Reshaping a nanobody against FlgD

An asparagine, a polar side chain set among leucine and valine, marks the strands at this site on the basal-body rod modification protein FlgD from Kiloniellaceae. Loops rich in asparagine lie alongside. The structures and effects described here all came from computation, and none from experiment.

Target sequence: MTIGSIANAASSNNSTTALNKLSNDLDSFLLILTTQLQNQDPLSPMDSSEFTNQLVQFANVEQAIQQSGYLENLVNLQKSNEVIGAVSYVGKTVEVDHNEFHKEADSGATLKYTLPEGARSATLLVMDDKNDVVSIVPVDAKTGEGSYEWDGKNASGDHFPSGAYSFQINAVDDNNNAIVEGVTYASSGKVTGVEYGDGKTILQMGSVQVDLSKVKAVTESSAQGS

Starting nanobody: EVQLVESGGGLVQPGGSLRLSCAASGFTDRNYIMAWFRQAPGKEREGVSGIQSLLGSTYYADSVKGRFTISSDNAKNTVYLQMNSLRPEDTAVYYCARTYGLQFKKNMEDDMDYWGKGTLVTVSS

In the starting model, the nanobody's CDR2 and CDR3 lay against the strands and the target's N177 to E181 loop, while CDR1 reached target N131. Each mutant was made from the running best and compared with it.

The first mutant combined D29G and N31Y in CDR1, and predicted binding was improved. Position 29 had no lasting contact before or after. N31 had hydrogen-bonded to the backbone of target N131, whereas Y31 lay against target N131, D132 and V133 and bonded to the V133 backbone. The broad ring plausibly helped, though neither change was tested alone. Both were kept.

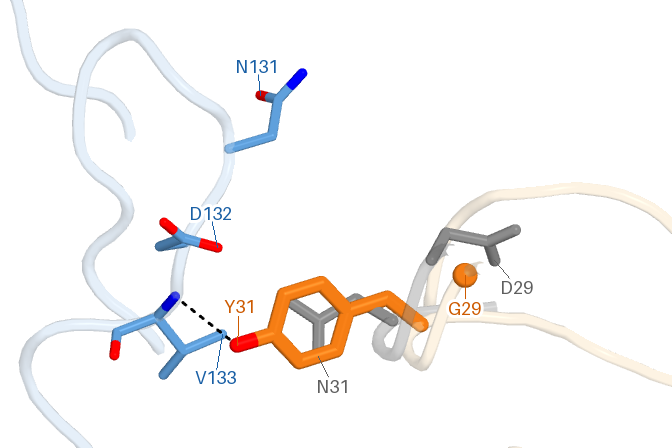
N31Y and D29G with target N131, D132 and V133, with old side chains gray, new ones orange and target residues blue. In every panel, a dashed line is a polar contact in that particular model; some don't hold up in repeat predictions, and the text doesn't count them.

L54D in CDR2 with L102M in CDR3 gave a far poorer predicted binder. L54 had nestled against target L125, V133 and I136, and L102 had also touched target L125. The mutant could not be placed reliably. A charge on this hydrophobic patch would probably be costly, but the methionine may have contributed.

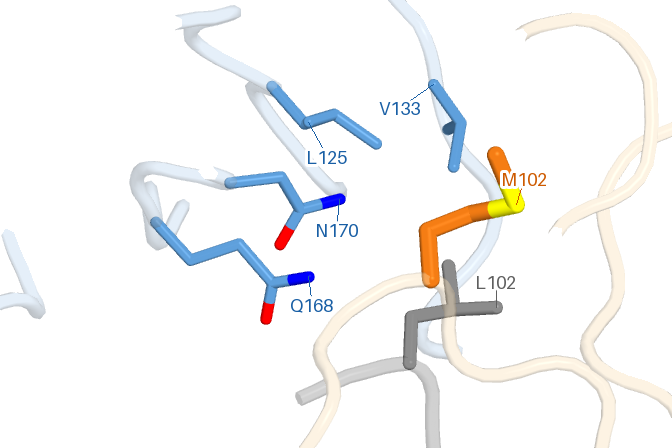
L102M with target L125, V133, Q168 and N170.

With K105N in CDR3, predicted affinity fell. Lysine and asparagine both only grazed target V180, so the contacts did not explain the loss.

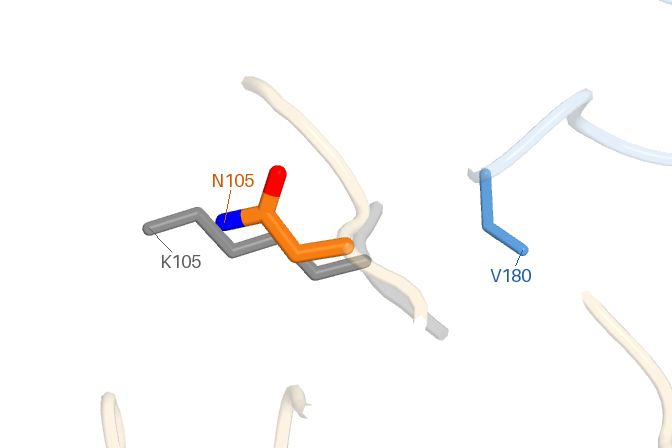
K105N with target V180.

T58N and Y59F were paired in CDR2, and the modelled interface deteriorated. Position 58 kept its backbone hydrogen bond to target A178, and ring 59 still rested on target V180. Threonine's branching or tyrosine's hydroxyl may have mattered in ways the contacts did not show.

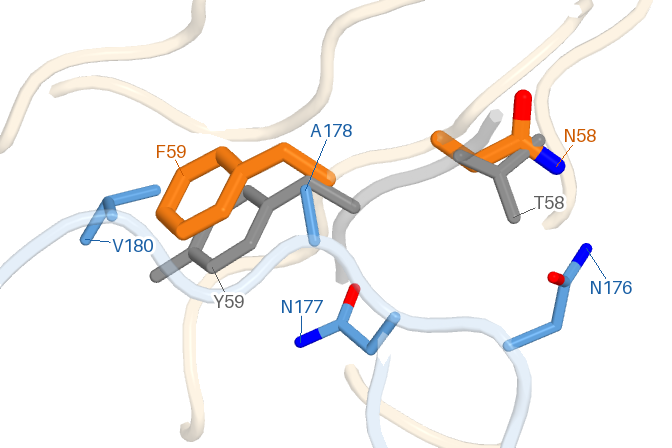
T58N and Y59F with target N176, N177, A178 and V180.

The mutant carrying Y59H and, in CDR3, K106I was predicted to bind far worse. H59 stayed against target V180 and gained a hydrogen bond to the target's A178 backbone. I106 touched target V180 and E181, but lacked the salt bridge that lysine had made with E181. Losing that charge pair may have outweighed the new contacts.

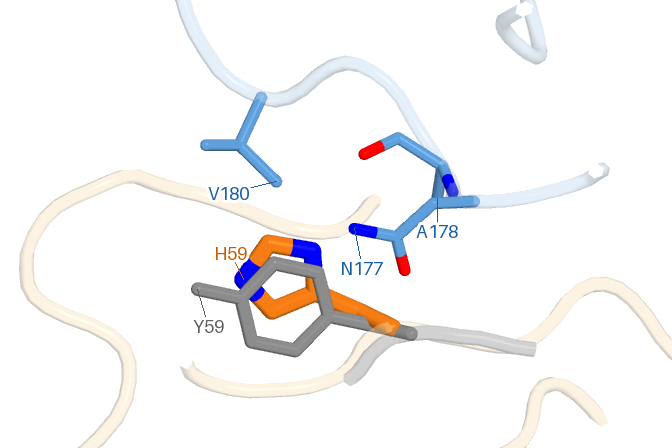
Y59H with target N177, A178 and V180.

T58H together with K105F reduced predicted binding. H58 added hydrogen bonds to target N175, N176 and N177, while F105 only brushed target V180. Elsewhere, despite some CDR3 gains, binder Y31 and Y60 lost hydrogen bonds and binder Y59 left target V180. Local gains can come with losses across an interface.

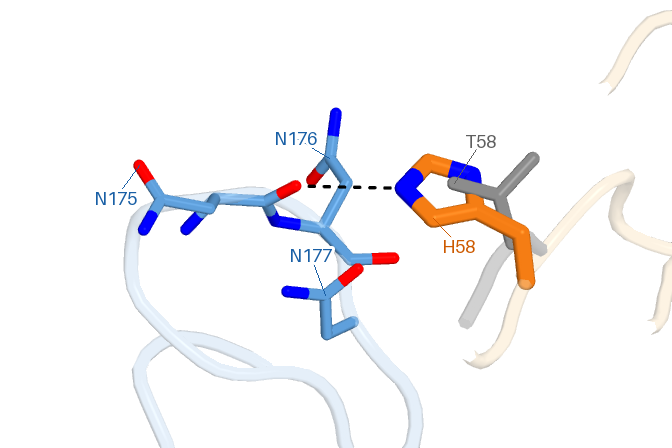
T58H with target N175, N176 and N177.

After Y31L and K106Y, predicted affinity fell steeply. No dependable binding arrangement emerged. The changes removed both the ring that had covered target N131 to V133 and the charge paired with target E181, and either loss could have been responsible.

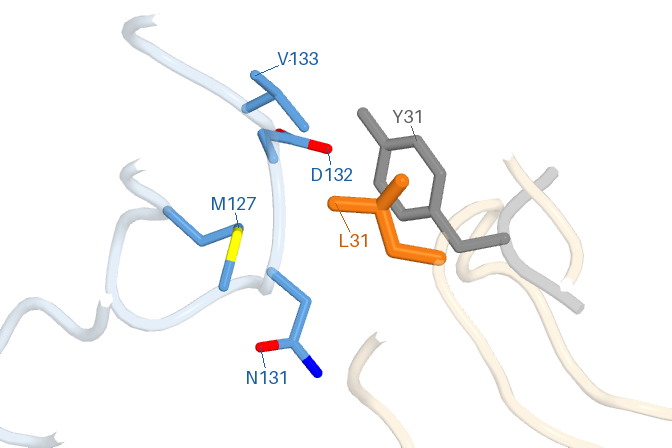
Y31L with target M127, N131, D132 and V133.

Pairing Y31L with L54T produced a much poorer predicted binder, whose position on the target was uncertain. Besides the loss of the ring at 31, the smaller, more polar threonine probably covered target L125, V133 and I136 less well than leucine had.

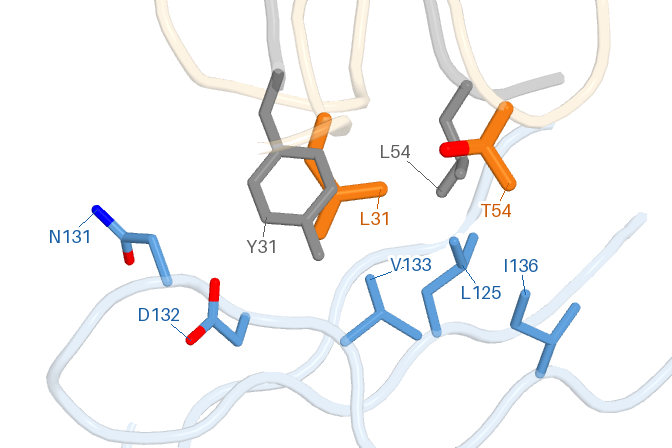
Y31L and L54T with target L125, N131, D132, V133 and I136.

With Y31H and the CDR2 change L55V, the modelled interface deteriorated badly, leaving no trustworthy contacts to read. Histidine offers a smaller ring than tyrosine, and valine may have been too short to reach target T123 and N170 as L55 had.

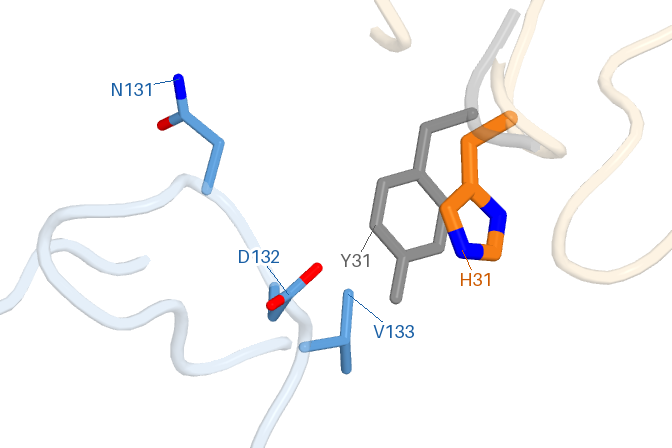
Y31H, with the mutant laid onto the earlier design's pose, beside target N131, D132 and V133.

L55N alone greatly reduced predicted binding. Leucine had leaned on target T123 and N170, whereas the mutant found no convincing placement. Asparagine is similar in size but polar, which suggests that hydrophobic bulk mattered here, even against polar neighbours.

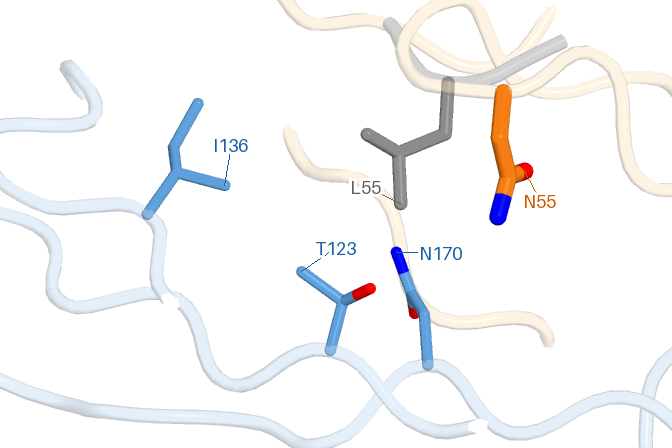
L55N with target T123, I136 and N170.

The CDR3 mutant Q103L was predicted to bind much worse. Leucine preserved the contact with target Q168 but lost glutamine's hydrogen bonds to target Y185 and the I169 backbone. The amide appeared to anchor CDR3 in this arrangement, which a hydrocarbon side chain could not do.

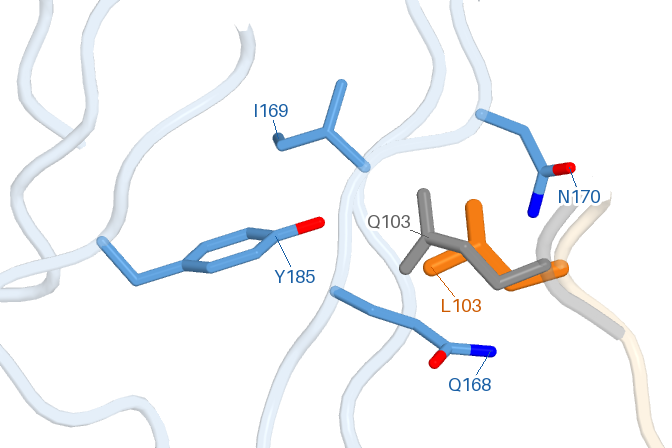
Q103L with target Q168, I169, N170 and Y185.

With S57I in CDR2, predicted affinity rose. Serine had scarcely reached target V172, while isoleucine fitted against target N170, V172 and A178, probably filling underused space between strand and loop. This mutant became the running best.

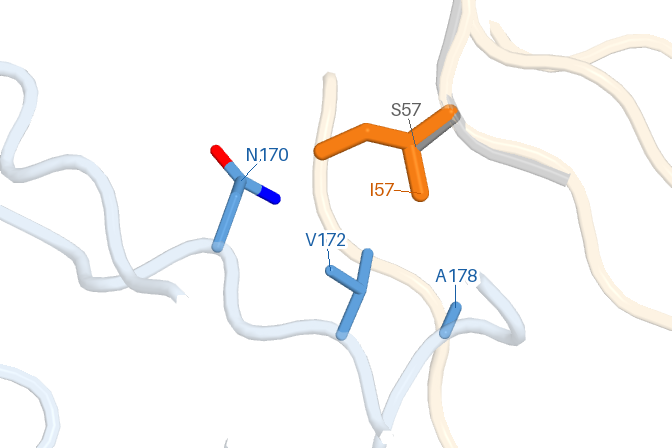
S57I with target N170, V172 and A178.

M108F in CDR3 left predicted binding essentially unchanged. Neither side chain made lasting contact with the target, and the change was not kept.

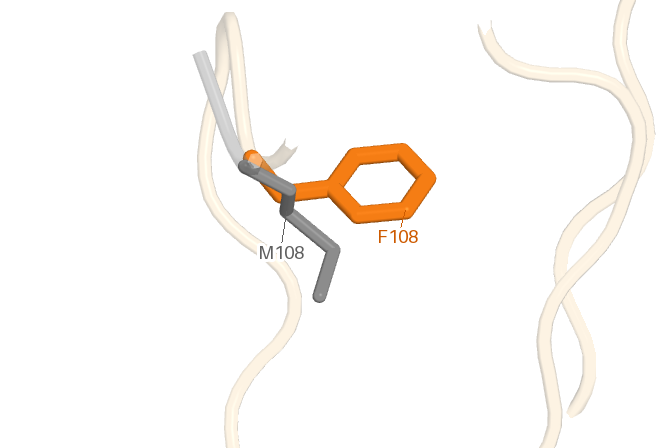
M108F, with no target residue near enough to be drawn.

Y31R combined with the reversion I57S made a far poorer predicted binder. R31 touched only target V133, giving up tyrosine's wider coverage and hydrogen bond, and S57 lost isoleucine's packing. Both losses probably counted.

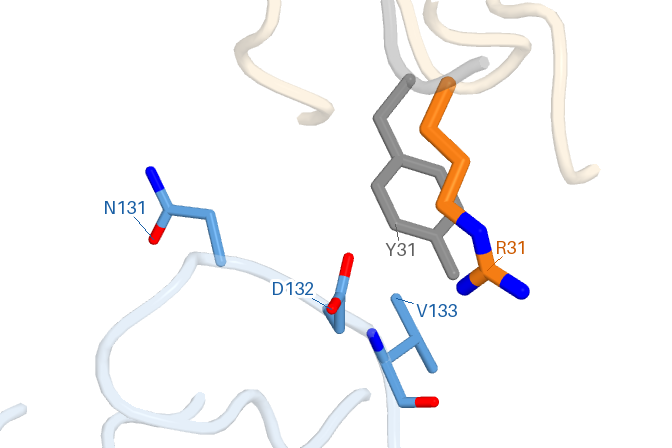
Y31R with target N131, D132 and V133.

When F104S and M108F were made together in CDR3, the modelled interface improved. F104 had rested on target A178, whereas S104 merely skimmed target V183. The nanobody shifted, and F108 now lay against target V180 and E181, its backbone bonding to E181. Binder R30 gained backbone hydrogen bonds to target N131 and D132. Binder Y31 replaced binder L54 against target L125, losing its contact with target D132 and its bond to V133. Since M108F alone had been neutral, removing the ring at 104 may have let the one at 108 engage, though F104S was never tried singly. Both changes were carried forward.

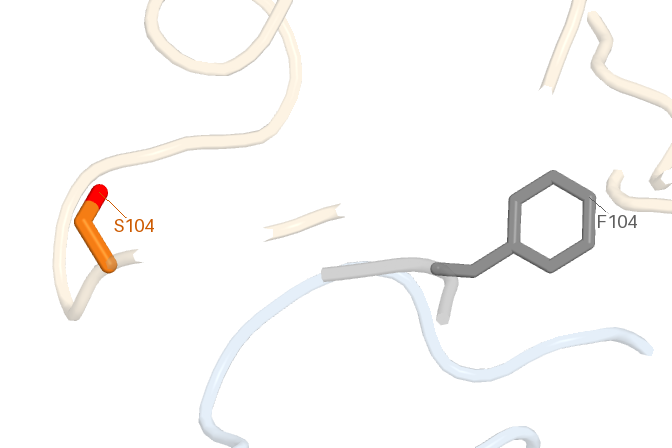
F104S, with the old binder laid onto the new pose and no target residue near enough to be drawn.

The L102F mutant was predicted to bind about as well as the running best. Phenylalanine kept leucine's contact with target V180 and its backbone bond to target Q168. New hydrogen bonds, from its backbone to target N99 and from binder S104 to target Y185, brought no clear benefit, so leucine stayed.

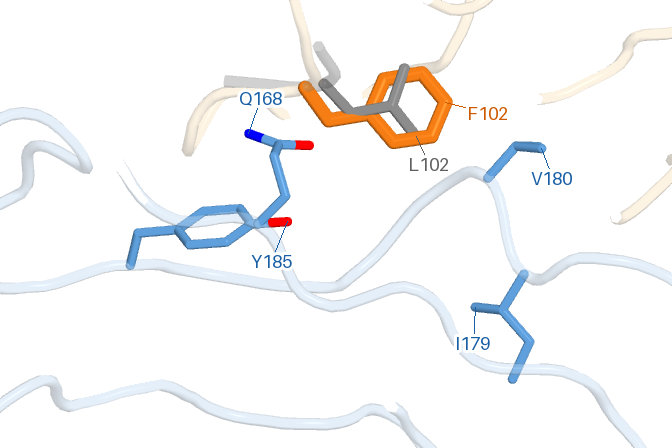
L102F with target Q168, I179, V180 and Y185.

With K105R, predicted affinity held about level, and lysine was retained. Neither residue touched the target consistently. Positive charge may have been useful here, given the earlier losses with asparagine and phenylalanine, but those preceded the shift, and phenylalanine came with another change.

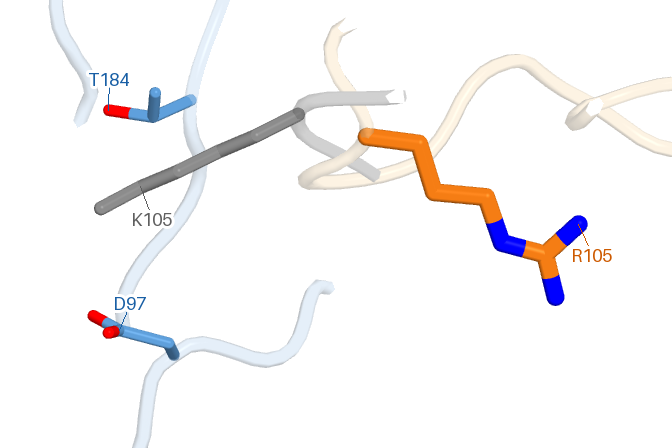
K105R with target D97 and T184.

The best design overall carried D29G, N31Y, S57I, F104S and M108F. It was a far better predicted binder than the start, and its interface was modelled with confidence.

Final nanobody: EVQLVESGGGLVQPGGSLRLSCAASGFTGRYYIMAWFRQAPGKEREGVSGIQSLLGITYYADSVKGRFTISSDNAKNTVYLQMNSLRPEDTAVYYCARTYGLQSKKNFEDDMDYWGKGTLVTVSS

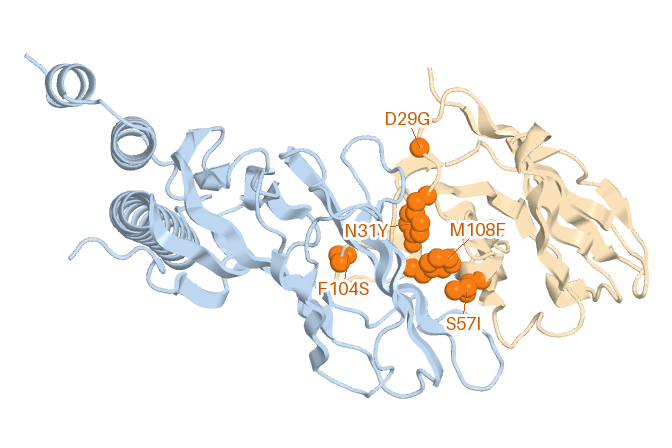
The final complex, with the target pale blue, the binder pale orange and side chains that differ from the start as orange spheres.

Against this target, the predictions favored hydrophobic side chains over the strands and backbone hydrogen bonds along the loops. Binder position 31 suited tyrosine, which finally lay across target L125, M127, V133 and Q168 and bonded to N131 and N170. In CDR2, leucines at 54 and 55 covered target V133 and T123, isoleucine at 57 covered target V172 and A178, and glutamine at 52 offered target N170 a polar partner. The backbones of binder T58 and Y60 held target A178 and N177, while binder Y59, L102 and F108 gathered around target V180, with F108 engaging once position 104 was small.

The predictions disfavored mutants that replaced binder Y31, put polar or shorter residues at 54 or 55, altered T58 or Y59, or removed the charge at 105, although much of that evidence came from paired changes. Before the shift they also favored keeping the amide of binder Q103 and the charge of binder K106, neither of which was a main contact in the final model. Extra hydrogen bonds alone were no assurance of better predicted binding.